A nanobody against a Trypanosoma VIT domain-containing protein

Target sequence: MVLPPRHVYSARVKNTTSKLVKLHATYAMPNNMEDVEVSVLIQPGESAVLQQKVVQVEHMELTAHIRCIAVDGAKLEAPFDGVNSPVKDYSVEIRSDGNILQLHGHP

Starting nanobody: EVQLVESGGGLVQAGGSLRLSCVASGIDIAFREMAWYRQPPGNERDWVATIKGDATGEADSVKGRFTVSRDNAKNTLYLQMNSLEPEDTATYYCWDDDYAIWGQGTLVTVSS

Computed backbone of the complex, before any changes:
């Protein structure tokens, strides 16, 4: 049985904590290519955009989707919360509870 | 350059049938993961059916009534809709998951 596509193609991540946070994201590449990882530093109170990635395969352009978004001690993995159809603008907040980082996502 | 164009929507009485078409240009749709979604008035876009390779899946609300298929020679994805109900009223969209692209949609209105 084939399940619905619930992919996320890009995301906006807001750091609501008081400290600098290193964000990691993993993109699933098309055509069984290896995953691509990106890292970004996000200042307190600021946001970063995990851009949609377009990959050239032969003479065609294909789109990767986000598989994982992670910070130290927390991660979100596909299928992401609230995603019932393909999404190109997923929202993620980095929050802290004491010294522990948390990730909360929604469309 | 890559486009998906839906057609076949219209006004139909409850219990009727329609076949939607999604003609692709700029890509070969064979074996690709493609899907139909629908957006009822004032609501979010809901999954209807998916085809990937030769495998298909349908939402529980349409299982047994709707069938997704494709004709590789015509580069066209189909949605056969039978036993239509007023709750099936929506704009139906074709989606190609590999290209991450929507069609423009085709409106289906089912009257009681």
């Amino acid at each position: 049985m084939v399940l619905p596509p619930r992919h996320v193609y890009s995301a906006r991540v807001k750091n609501t904590t008081s400290k600098l946070v290193k964000l990691h994201a993993t993109y699933a590449m098309p055509n069984n290519m290896e995953d691509v990882e990106v890292s970004v530093l996000i200042q307190p109170g600021e946001s970063a955009v995990l851009q949609q990635k377009v990959v050239q395969v032969e003479h065609m352009e294909l789109t990767a989707h986000i598989r994982c978004i992670a910070v130290d001690g927390a991660k979100l993995e596909a299928p992401f919360d609230g995603v019932n159809s393909p999404v190109k603008d997923y929202s993620v907040e980095i929050r802290s509870d004491g010294n522990i980082l948390q990730l909360h996502g929604h469309p | 350059e890559v486009q998906l164009v839906e057609s076949g929507g219209g006004l139909v009485q409850a219990g009727g049938s329609l076949r939607l078409s999604c003609v692709a240009s700029g890509i070969d749709i064979a074996f690709r993961e493609m899907a139909w979604y629908r957006q009822p008035p004032g609501n979010e876009r809901d999954w209807v059916a998916t085809i990937k390779g030769d495998a298909t899946g349908e939402a529980d609300s349409v299982k047994g009534r709707f069938t997704v298929s494709r004709d590789n020679a015509k580069n066209t994805l189909y949605l056969q809709m039978n036993s239509l109900e007023p709750e099936d009223t929506a704009t139906y969209y074709c989606w190609d998951d590999d290209y991450a692209i929507w069609g423009q949609g085709t409106l289906v209105t089912v009257s009681s």

The site combines the target's N-terminal loop (Val2, Pro4, Pro5, His7, Tyr9), a strand from Met60 to Thr63, and a loop carrying Ser85, Pro86 and Lys88. The nanobody meets it with all three CDR loops and several framework residues. Numbering is sequential along each chain and follows no antibody scheme.

All structures and effects here are computed by prediction, not measured. Each candidate makes swaps in the reference, the best binder so far, and is compared with it.

1. In the starting binder, CDR1 Glu33 rests on target Pro5. In CDR3, Asp97 touches target Pro5 and hydrogen-bonds to His7 and Tyr9, while Tyr99 lies along target Glu61 to Thr63. Does p.Glu33Gln/p.Asp97Tyr/p.Tyr99Arg reduce predicted affinity? Result: No, affinity seems to increase greatly, and this becomes the reference. Gln33 and Tyr97 both contact target Pro5, and Tyr97 keeps a backbone bond to Tyr9 but leaves His7. Arg99 retains target Leu62 and Thr63 while releasing Glu61. An aromatic ring may suit this proline-rich surface better than a carboxylate, though no swap is isolated.

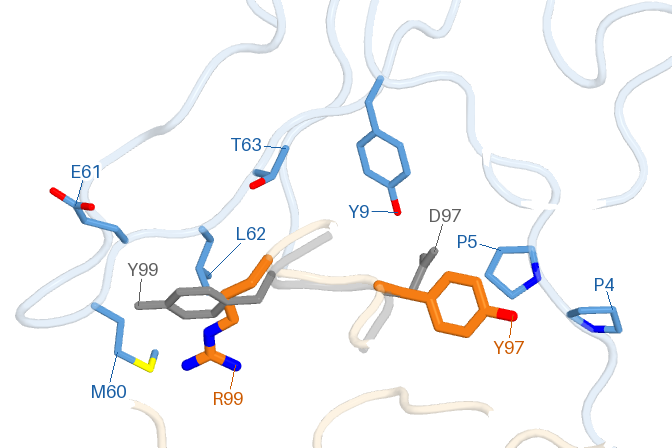
The p.Asp97Tyr/p.Tyr99Arg swaps, old side chains gray and new ones orange, with target Pro5, Tyr9 and Met60 to Thr63 in blue. These views use one predicted model apiece and draw its polar contacts as dashes; the description keeps to bonds found in a majority of the models.

2. Binder Tyr97 sits on target Pro5, and Arg99 on target Leu62. Assume p.Tyr97Gln/p.Arg99Leu were introduced. Is binding predicted to drop? Result: Yes, steeply. Gln97 hydrogen-bonds to target His7 and Tyr9, and Leu99 shifts to Glu61, but binder Thr56 loses its backbone bond to target Val2. The new polar contacts apparently cannot cover the losses.

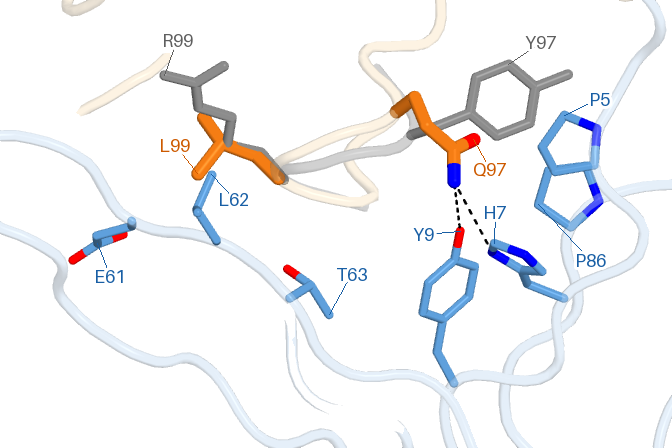
The p.Tyr97Gln/p.Arg99Leu swaps near target Pro5, His7, Tyr9 and Glu61.

3. Binder Arg32, in CDR1, only grazes target Asn31, Met60 and Leu62, while Tyr97 covers Pro5. In the model, does p.Arg32Trp/p.Tyr97His leave binding intact? Result: No, predicted binding is badly impaired. The complex cannot be placed reliably, so contacts offer no explanation.

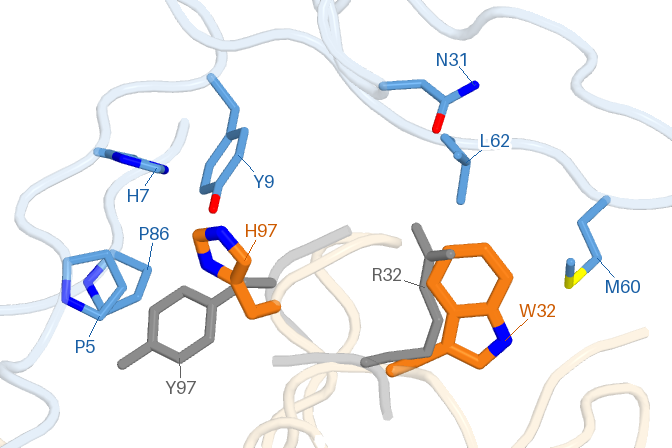
The p.Arg32Trp/p.Tyr97His swaps near target Pro5, Tyr9, Met60 and Leu62.

4. Next to binder Tyr97 and its contact with target Pro5, Asp98 pairs backbone to backbone with target Thr63. Is the p.Tyr97Asp/p.Asp98Asn variant expected to lose affinity? Result: Yes, much of its predicted affinity is lost. Asn98 keeps the pairing, and binder Arg99 gains a salt bridge to target Glu61. However, Asp97 and Gln33 both leave target Pro5, and uncovering that proline may cost more than the bridge returns.

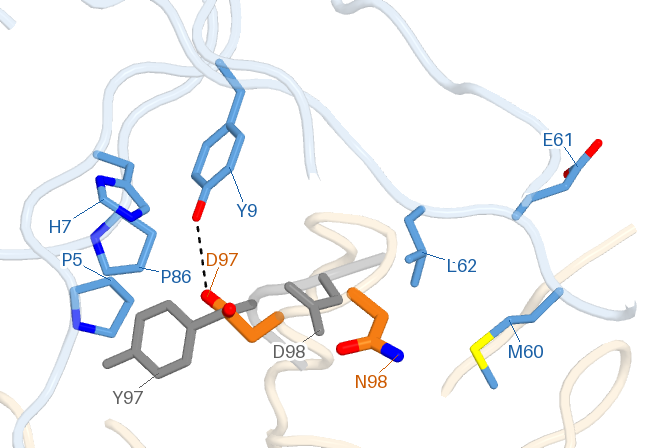
The p.Tyr97Asp/p.Asp98Asn swaps near target Pro5, Tyr9, Glu61 and Leu62.

5. Binder Gly57, in CDR2, brushes target Met1 and Val2, and Tyr97 lies against Pro5. Can you tell whether p.Gly57Thr/p.Tyr97Arg improves modelled affinity? Result: No, modelled affinity drops sharply, and no dependable arrangement emerges. Losing either the ring or the flexible glycine could be responsible.

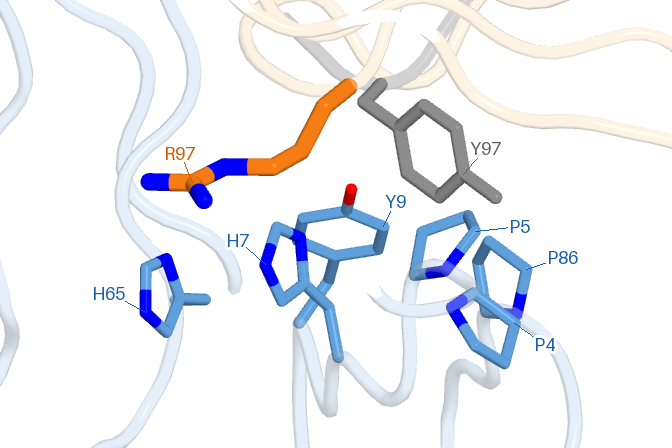
The p.Tyr97Arg swap near target Pro4, Pro5, His7 and Tyr9.

6. Binder Arg32 skims target Asn31, Met60 and Leu62, and Gln33 touches Pro5. Is p.Arg32Ser/p.Gln33Phe predicted to make the binder stickier? Result: Yes, stickier in the model, and both swaps enter the reference. Ser32 has no lasting contact, but Phe33 spans target Val2 and Pro5. Binder Thr50 now hydrogen-bonds to the Val2 backbone, and both it and Tyr97 reach target Pro4. A nonpolar ring on a nonpolar patch is a plausible cause, although removing the arginine may also help.

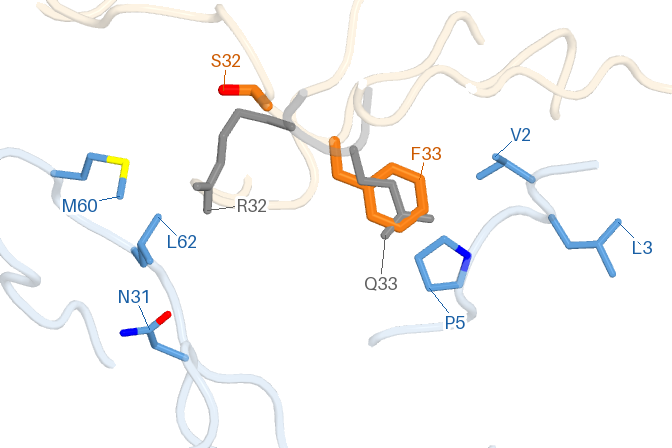
The p.Arg32Ser/p.Gln33Phe swaps near target Val2, Pro5, Met60 and Leu62.

7. In CDR3, Asp98 pairs with target Thr63, Ala100 nestles against target Tyr9 and Thr63 while its backbone bonds to Lys88, and Ile101 grazes that lysine. Does p.Asp98Glu/p.Ala100Arg/p.Ile101Tyr reduce computed affinity? Result: Yes, affinity seems to decrease greatly. The docking is too uncertain to read, though a long, positive Arg100 might fit poorly beside target Lys88.

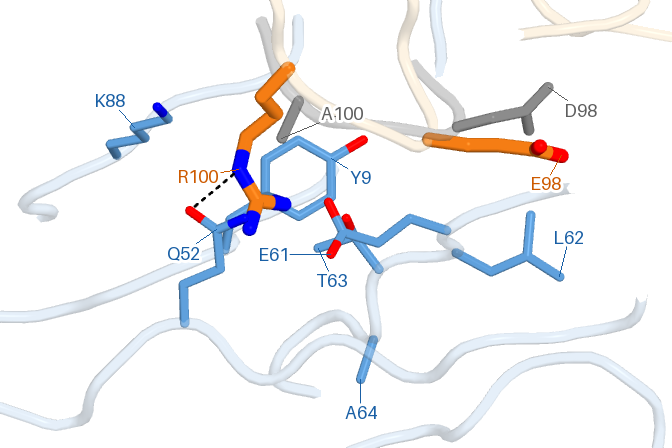
The p.Asp98Glu/p.Ala100Arg swaps near target Tyr9, Thr63 and Lys88.

8. Binder Asp28, in CDR1, has no regular target contact, Lys52 in CDR2 just reaches target Val2, and Trp95 in CDR3 leans on target Tyr9, Pro86 and Lys88. Assume p.Asp28Ser/p.Lys52Arg/p.Trp95Leu were introduced. Is binding predicted to drop? Result: No, it is predicted to rise, and all three swaps join the reference. Ser28 and Arg52 remain peripheral, Leu95 touches only target Pro86, and binder Thr50 regains packing against target Val2. Two binder contacts with target Thr63 disappear, so the contacts do not readily explain the gain.

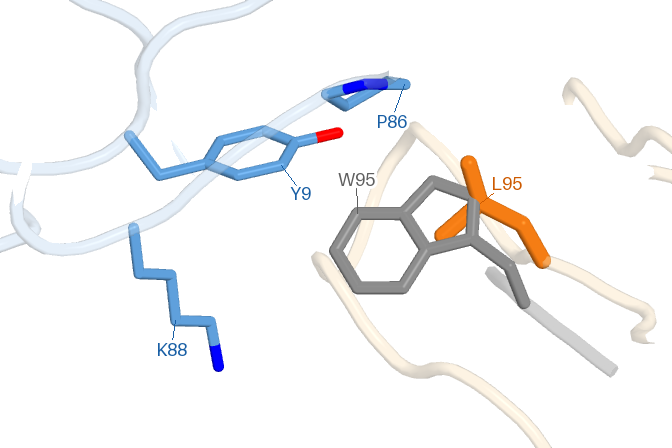
The p.Trp95Leu swap near target Tyr9, Pro86 and Lys88.

9. Binder Ala55, in CDR2, hardly meets target Val2, while Tyr97 now bridges target Pro5 and Pro86. Is p.Ala55Gly/p.Tyr97Asp expected to leave binding intact? Result: No, it severely impairs predicted binding. Asp97 hydrogen-bonds to target His7 and Tyr9 but misses Pro86. Since position 55 stays marginal, this is the clearest hint that tyrosine's packing outweighs aspartate's hydrogen bonds, although glycine could also loosen CDR2.

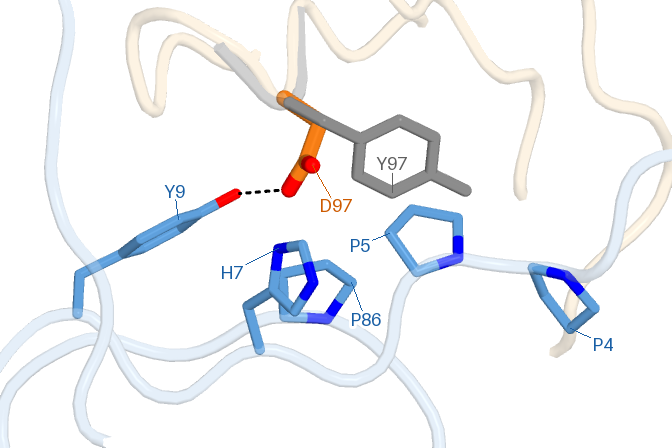
The p.Tyr97Asp swap near target Pro5, His7, Tyr9 and Pro86.

10. Binder Thr56 pairs with the backbone of target Val2, and Ala100 touches target Tyr9 and bonds to Lys88. Does the p.Thr56Trp/p.Ala100Tyr variant lose predicted affinity? Result: Yes, affinity is lost in the model. Trp56 keeps the pairing, and Tyr100 spreads over target Tyr9, Pro86 and Lys88 but gives up the backbone bond. Binder Thr50 also loses its bond to target Val2 and its contact with Pro4. The extra bulk may shift the binder's seating.

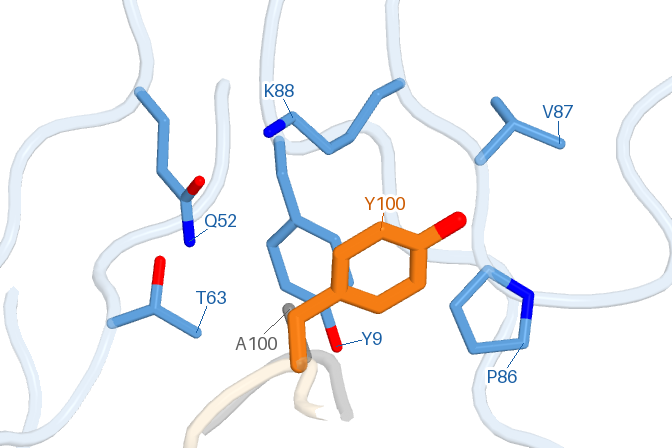
The p.Ala100Tyr swap near target Tyr9, Pro86 and Lys88.

11. Binder Phe33 covers target Val2 and Pro5, with Arg52 and Gly57 at the fringe of Val2. Could you say whether p.Phe33Met/p.Arg52Gly/p.Gly57Gln improves predicted affinity? Result: No, it is predicted to fall a long way. With no trustworthy model of the complex, the missing ring is only one suspect among three.

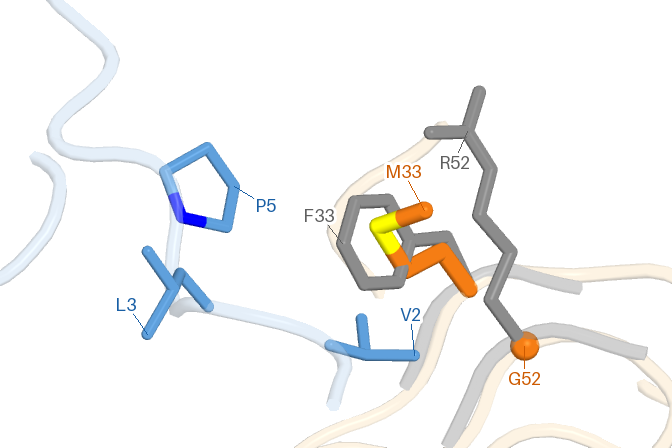
The p.Phe33Met/p.Arg52Gly swaps near target Val2, Leu3 and Pro5, with the variant laid onto the earlier design's pose.

12. Binder Phe33 contacts target Val2 and Pro5, Asp98 pairs with Thr63, and Arg99 rests on Leu62. Does p.Phe33Met/p.Asp98Asn/p.Arg99Tyr make the modelled binder stickier? Result: No, it is predicted to be far less sticky. Asn98 adds target Leu62, and Tyr99 moves to Met60 and Glu61. Yet Met33 reaches only target Pro5, and binder Thr50 lets go of Pro4 and the Val2 backbone. Gains along the strand seem unable to offset a looser hold on the N-terminus.

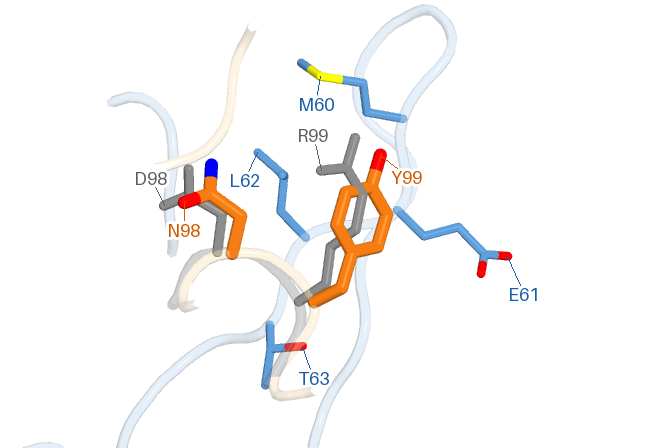
The p.Asp98Asn/p.Arg99Tyr swaps near target Met60 to Thr63.

13. Binder Arg52 brushes target Val2, Leu95 touches Pro86, and Arg99 touches Leu62. Does p.Arg52Val/p.Leu95Trp/p.Arg99Phe reduce expected affinity? Result: Yes, affinity seems to decrease. Val52 takes over from binder Thr50 in packing against target Val2, Trp95 adds Tyr9, and Phe99 covers Met60 to Leu62. This broader packing does not explain the decline, though the outcome agrees with candidate 8 in favoring the binder that carries Arg52 and Leu95.

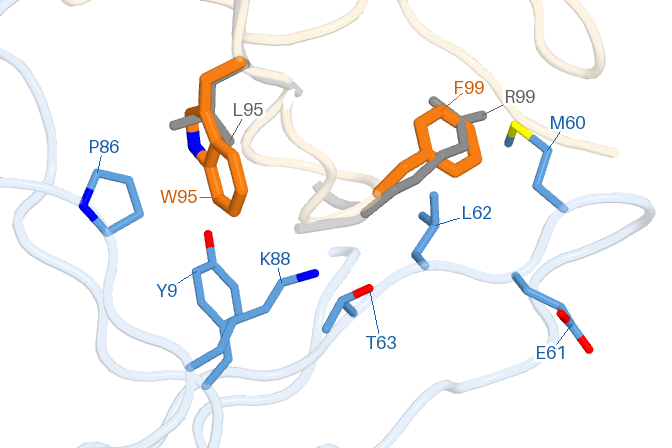
The p.Leu95Trp/p.Arg99Phe swaps near target Tyr9, Met60, Leu62 and Pro86.

14. The binder rings Phe33 and Tyr97 share target Pro5, and also reach Val2 and Pro86 respectively. Assume p.Phe33Ile/p.Tyr97Ile were introduced. Is binding predicted to drop? Result: Yes, heavily. Ile33 makes no stable contact, Ile97 misses target Pro86, and binder Thr50 and Thr56 lose their bonds to target Val2. Hydrophobicity alone appears insufficient, perhaps because branched side chains lack the rings' reach and flat faces.

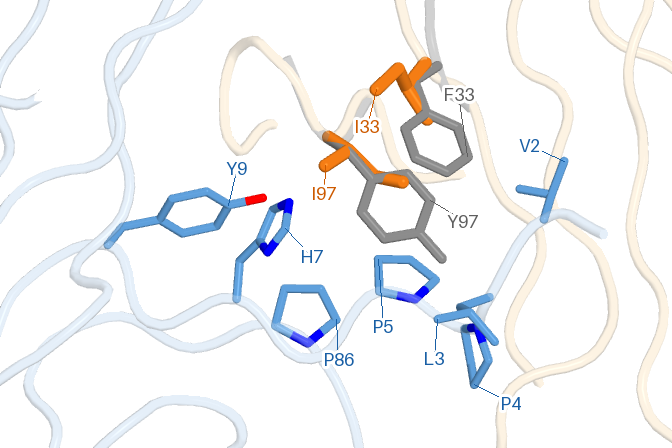
The p.Phe33Ile/p.Tyr97Ile swaps near target Val2, Pro5 and Pro86.

15. Binder Tyr97 spans target Pro5 and Pro86, followed by Asp98 at target Thr63 and Arg99 at Leu62. Does p.Tyr97Phe/p.Asp98Asn/p.Arg99Gln leave computed binding intact? Result: No, it is predicted to suffer greatly. Phe97 keeps both target prolines and adds Pro4, Asn98 picks up Leu62, and Gln99 turns to Glu61, while binder Thr50 loses its bond to target Val2. A ring at 97 is evidently no guarantee. The missing hydroxyl or either lost charge could matter.

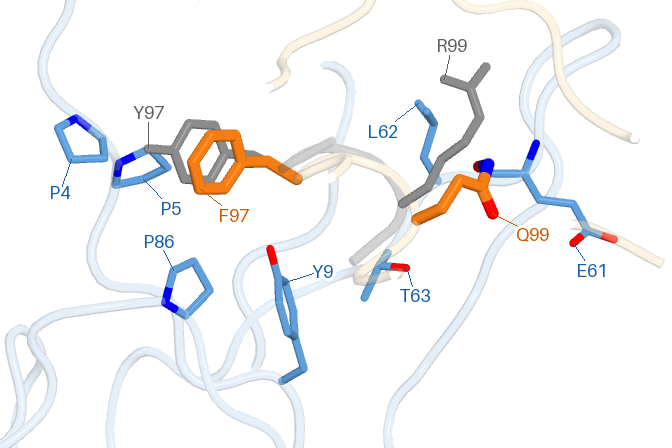
The p.Tyr97Phe/p.Arg99Gln swaps near target Pro4, Pro5, Glu61 and Pro86.

16. Binder Gly57 lies at the edge of target Met1 and Val2, Tyr97 on Pro5 and Pro86, and Asp98 along Thr63. Would the p.Gly57Leu/p.Tyr97Val/p.Asp98Phe variant lose modelled affinity? Result: Yes, the predicted loss is large. Leu57 finds target Met1 and Phe98 finds Leu62, but Val97 trades Pro5 and Pro86 for Pro4. The backbone pairings with target Val2 and Thr63 both break, suggesting a displaced binder.

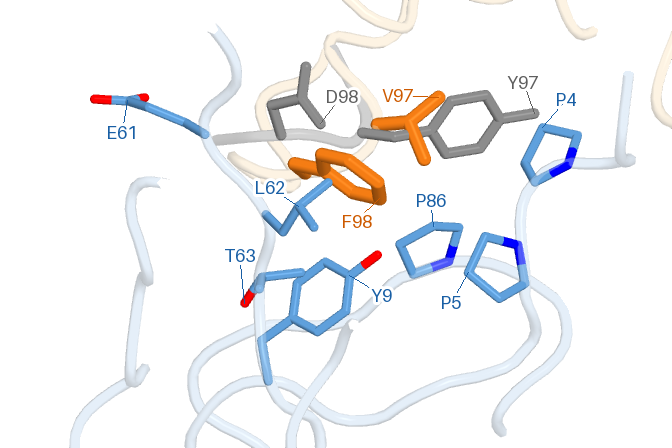
The p.Tyr97Val/p.Asp98Phe swaps near target Pro4, Pro5, Leu62 and Thr63, with the old binder laid onto the new pose.

17. Binder Thr50, in CDR2, holds target Val2 and Pro4, Leu95 contacts Pro86, and Tyr97 contacts Pro5 and Pro86. Can you tell whether p.Thr50Arg/p.Leu95Asp/p.Tyr97Ile improves computed affinity? Result: No, computed affinity plunges, and the binder's position is unresolved. Two new charges facing nonpolar residues are a plausible liability, as is the lost tyrosine.

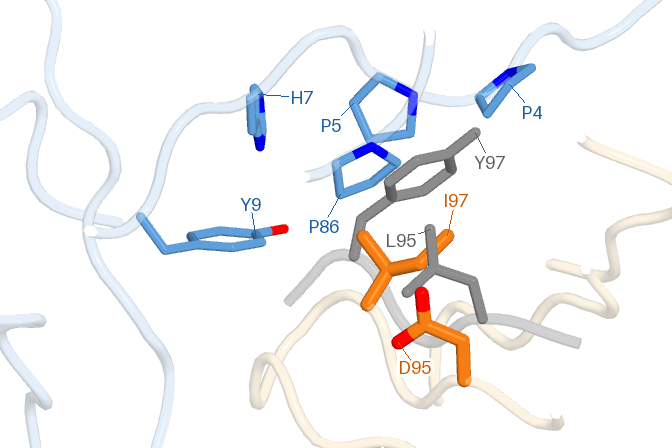
The p.Leu95Asp/p.Tyr97Ile swaps near target Pro4, Pro5 and Pro86.

18. Binder Thr50 hydrogen-bonds to target Val2 and Asp98 to Thr63, with Tyr97 on Pro5 and Pro86. Should p.Thr50Leu/p.Tyr97Ile/p.Asp98Trp make the binder stickier, according to the model? Result: No, it is predicted to be much less sticky. Leu50 still packs against target Val2 and Pro4 but has no hydroxyl to bond with. Ile97 misses target Pro86, Trp98 exchanges the Thr63 pairing for Met60 and Leu62, and binder Thr56 releases target Val2. Added nonpolar surface seems a poor substitute for these anchors.

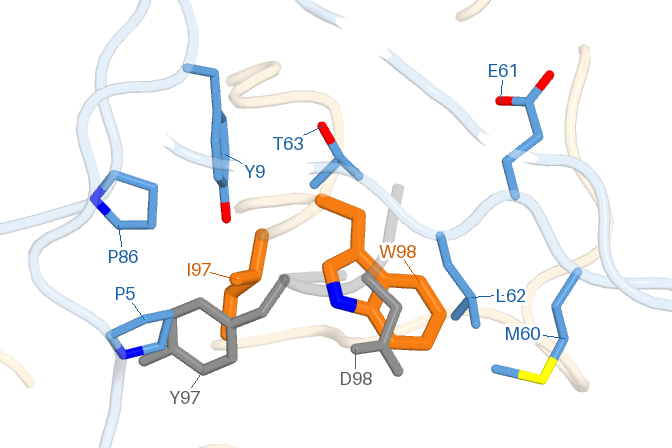
The p.Tyr97Ile/p.Asp98Trp swaps near target Pro5, Met60, Leu62 and Pro86.

19. Binder Gly57 skims target Met1 and Val2, Leu95 meets Pro86, and Asp98 pairs with Thr63. Does p.Gly57Arg/p.Leu95Ile/p.Asp98Tyr reduce predicted affinity? Result: Yes, affinity seems to decrease. Arg57 reaches target Val2 and Leu3, Ile95 keeps Pro86, and Tyr98 adds Met60 and Leu62 while preserving its pairing. However, binder Arg99 leaves target Leu62 and Thr56 loses its bond to target Val2, perhaps because their larger neighbors disturb them.

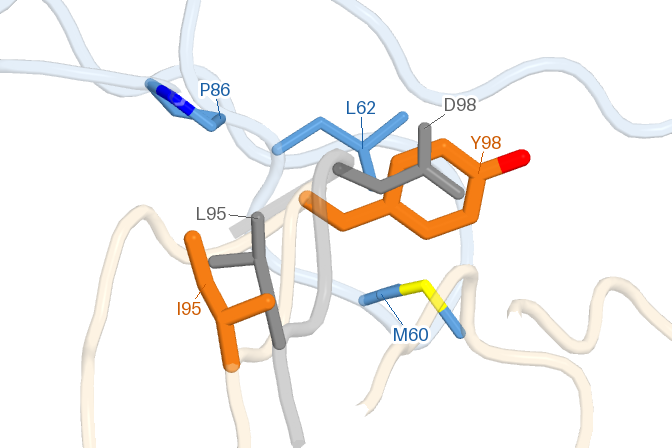
The p.Leu95Ile/p.Asp98Tyr swaps near target Met60, Leu62 and Pro86.

The best design is candidate 8, which also carries the gains of candidates 1 and 6. It differs from the start by p.Asp28Ser/p.Arg32Ser/p.Glu33Phe/p.Lys52Arg/p.Trp95Leu/p.Asp97Tyr/p.Tyr99Arg. Its interface is confidently modelled, and its predicted binding is far better than the starting nanobody's.

Final nanobody: EVQLVESGGGLVQAGGSLRLSCVASGISIAFSFMAWYRQPPGNERDWVATIRGDATGEADSVKGRFTVSRDNAKNTLYLQMNSLEPEDTATYYCLDYDRAIWGQGTLVTVSS

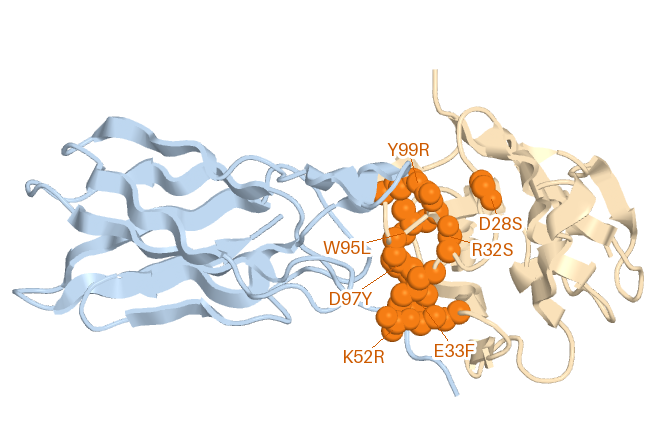
The whole final complex, with the target pale blue, the binder pale orange, and side chains that differ from the start as orange spheres.

The predictions favor a binder that covers the target's prolines with rings: Phe33 across target Val2 and Pro5, and Tyr97 across target Pro5 and Pro86. Every candidate that replaces either fares far worse, though always alongside other swaps. Leucine suffices at binder position 95 against target Pro86, while framework Tyr37, Trp47 and Trp102 supply further packing on target Pro4, Ser85 and Pro86.

Around that core, the predictions favor preserving hydrogen bonds: the small, polar Thr50 and the backbone of Thr56 to target Val2, the backbone of Asp98 to target Thr63, and the backbone of a compact Ala100 to target Lys88. Binder Arg99 serves on target Leu62, and glycine remains the preferred residue at binder position 57. The changes to avoid, on this evidence, are trading the rings for polar or branched side chains, placing charges against the nonpolar patch, and adding bulk at the rim that disturbs those hydrogen bonds.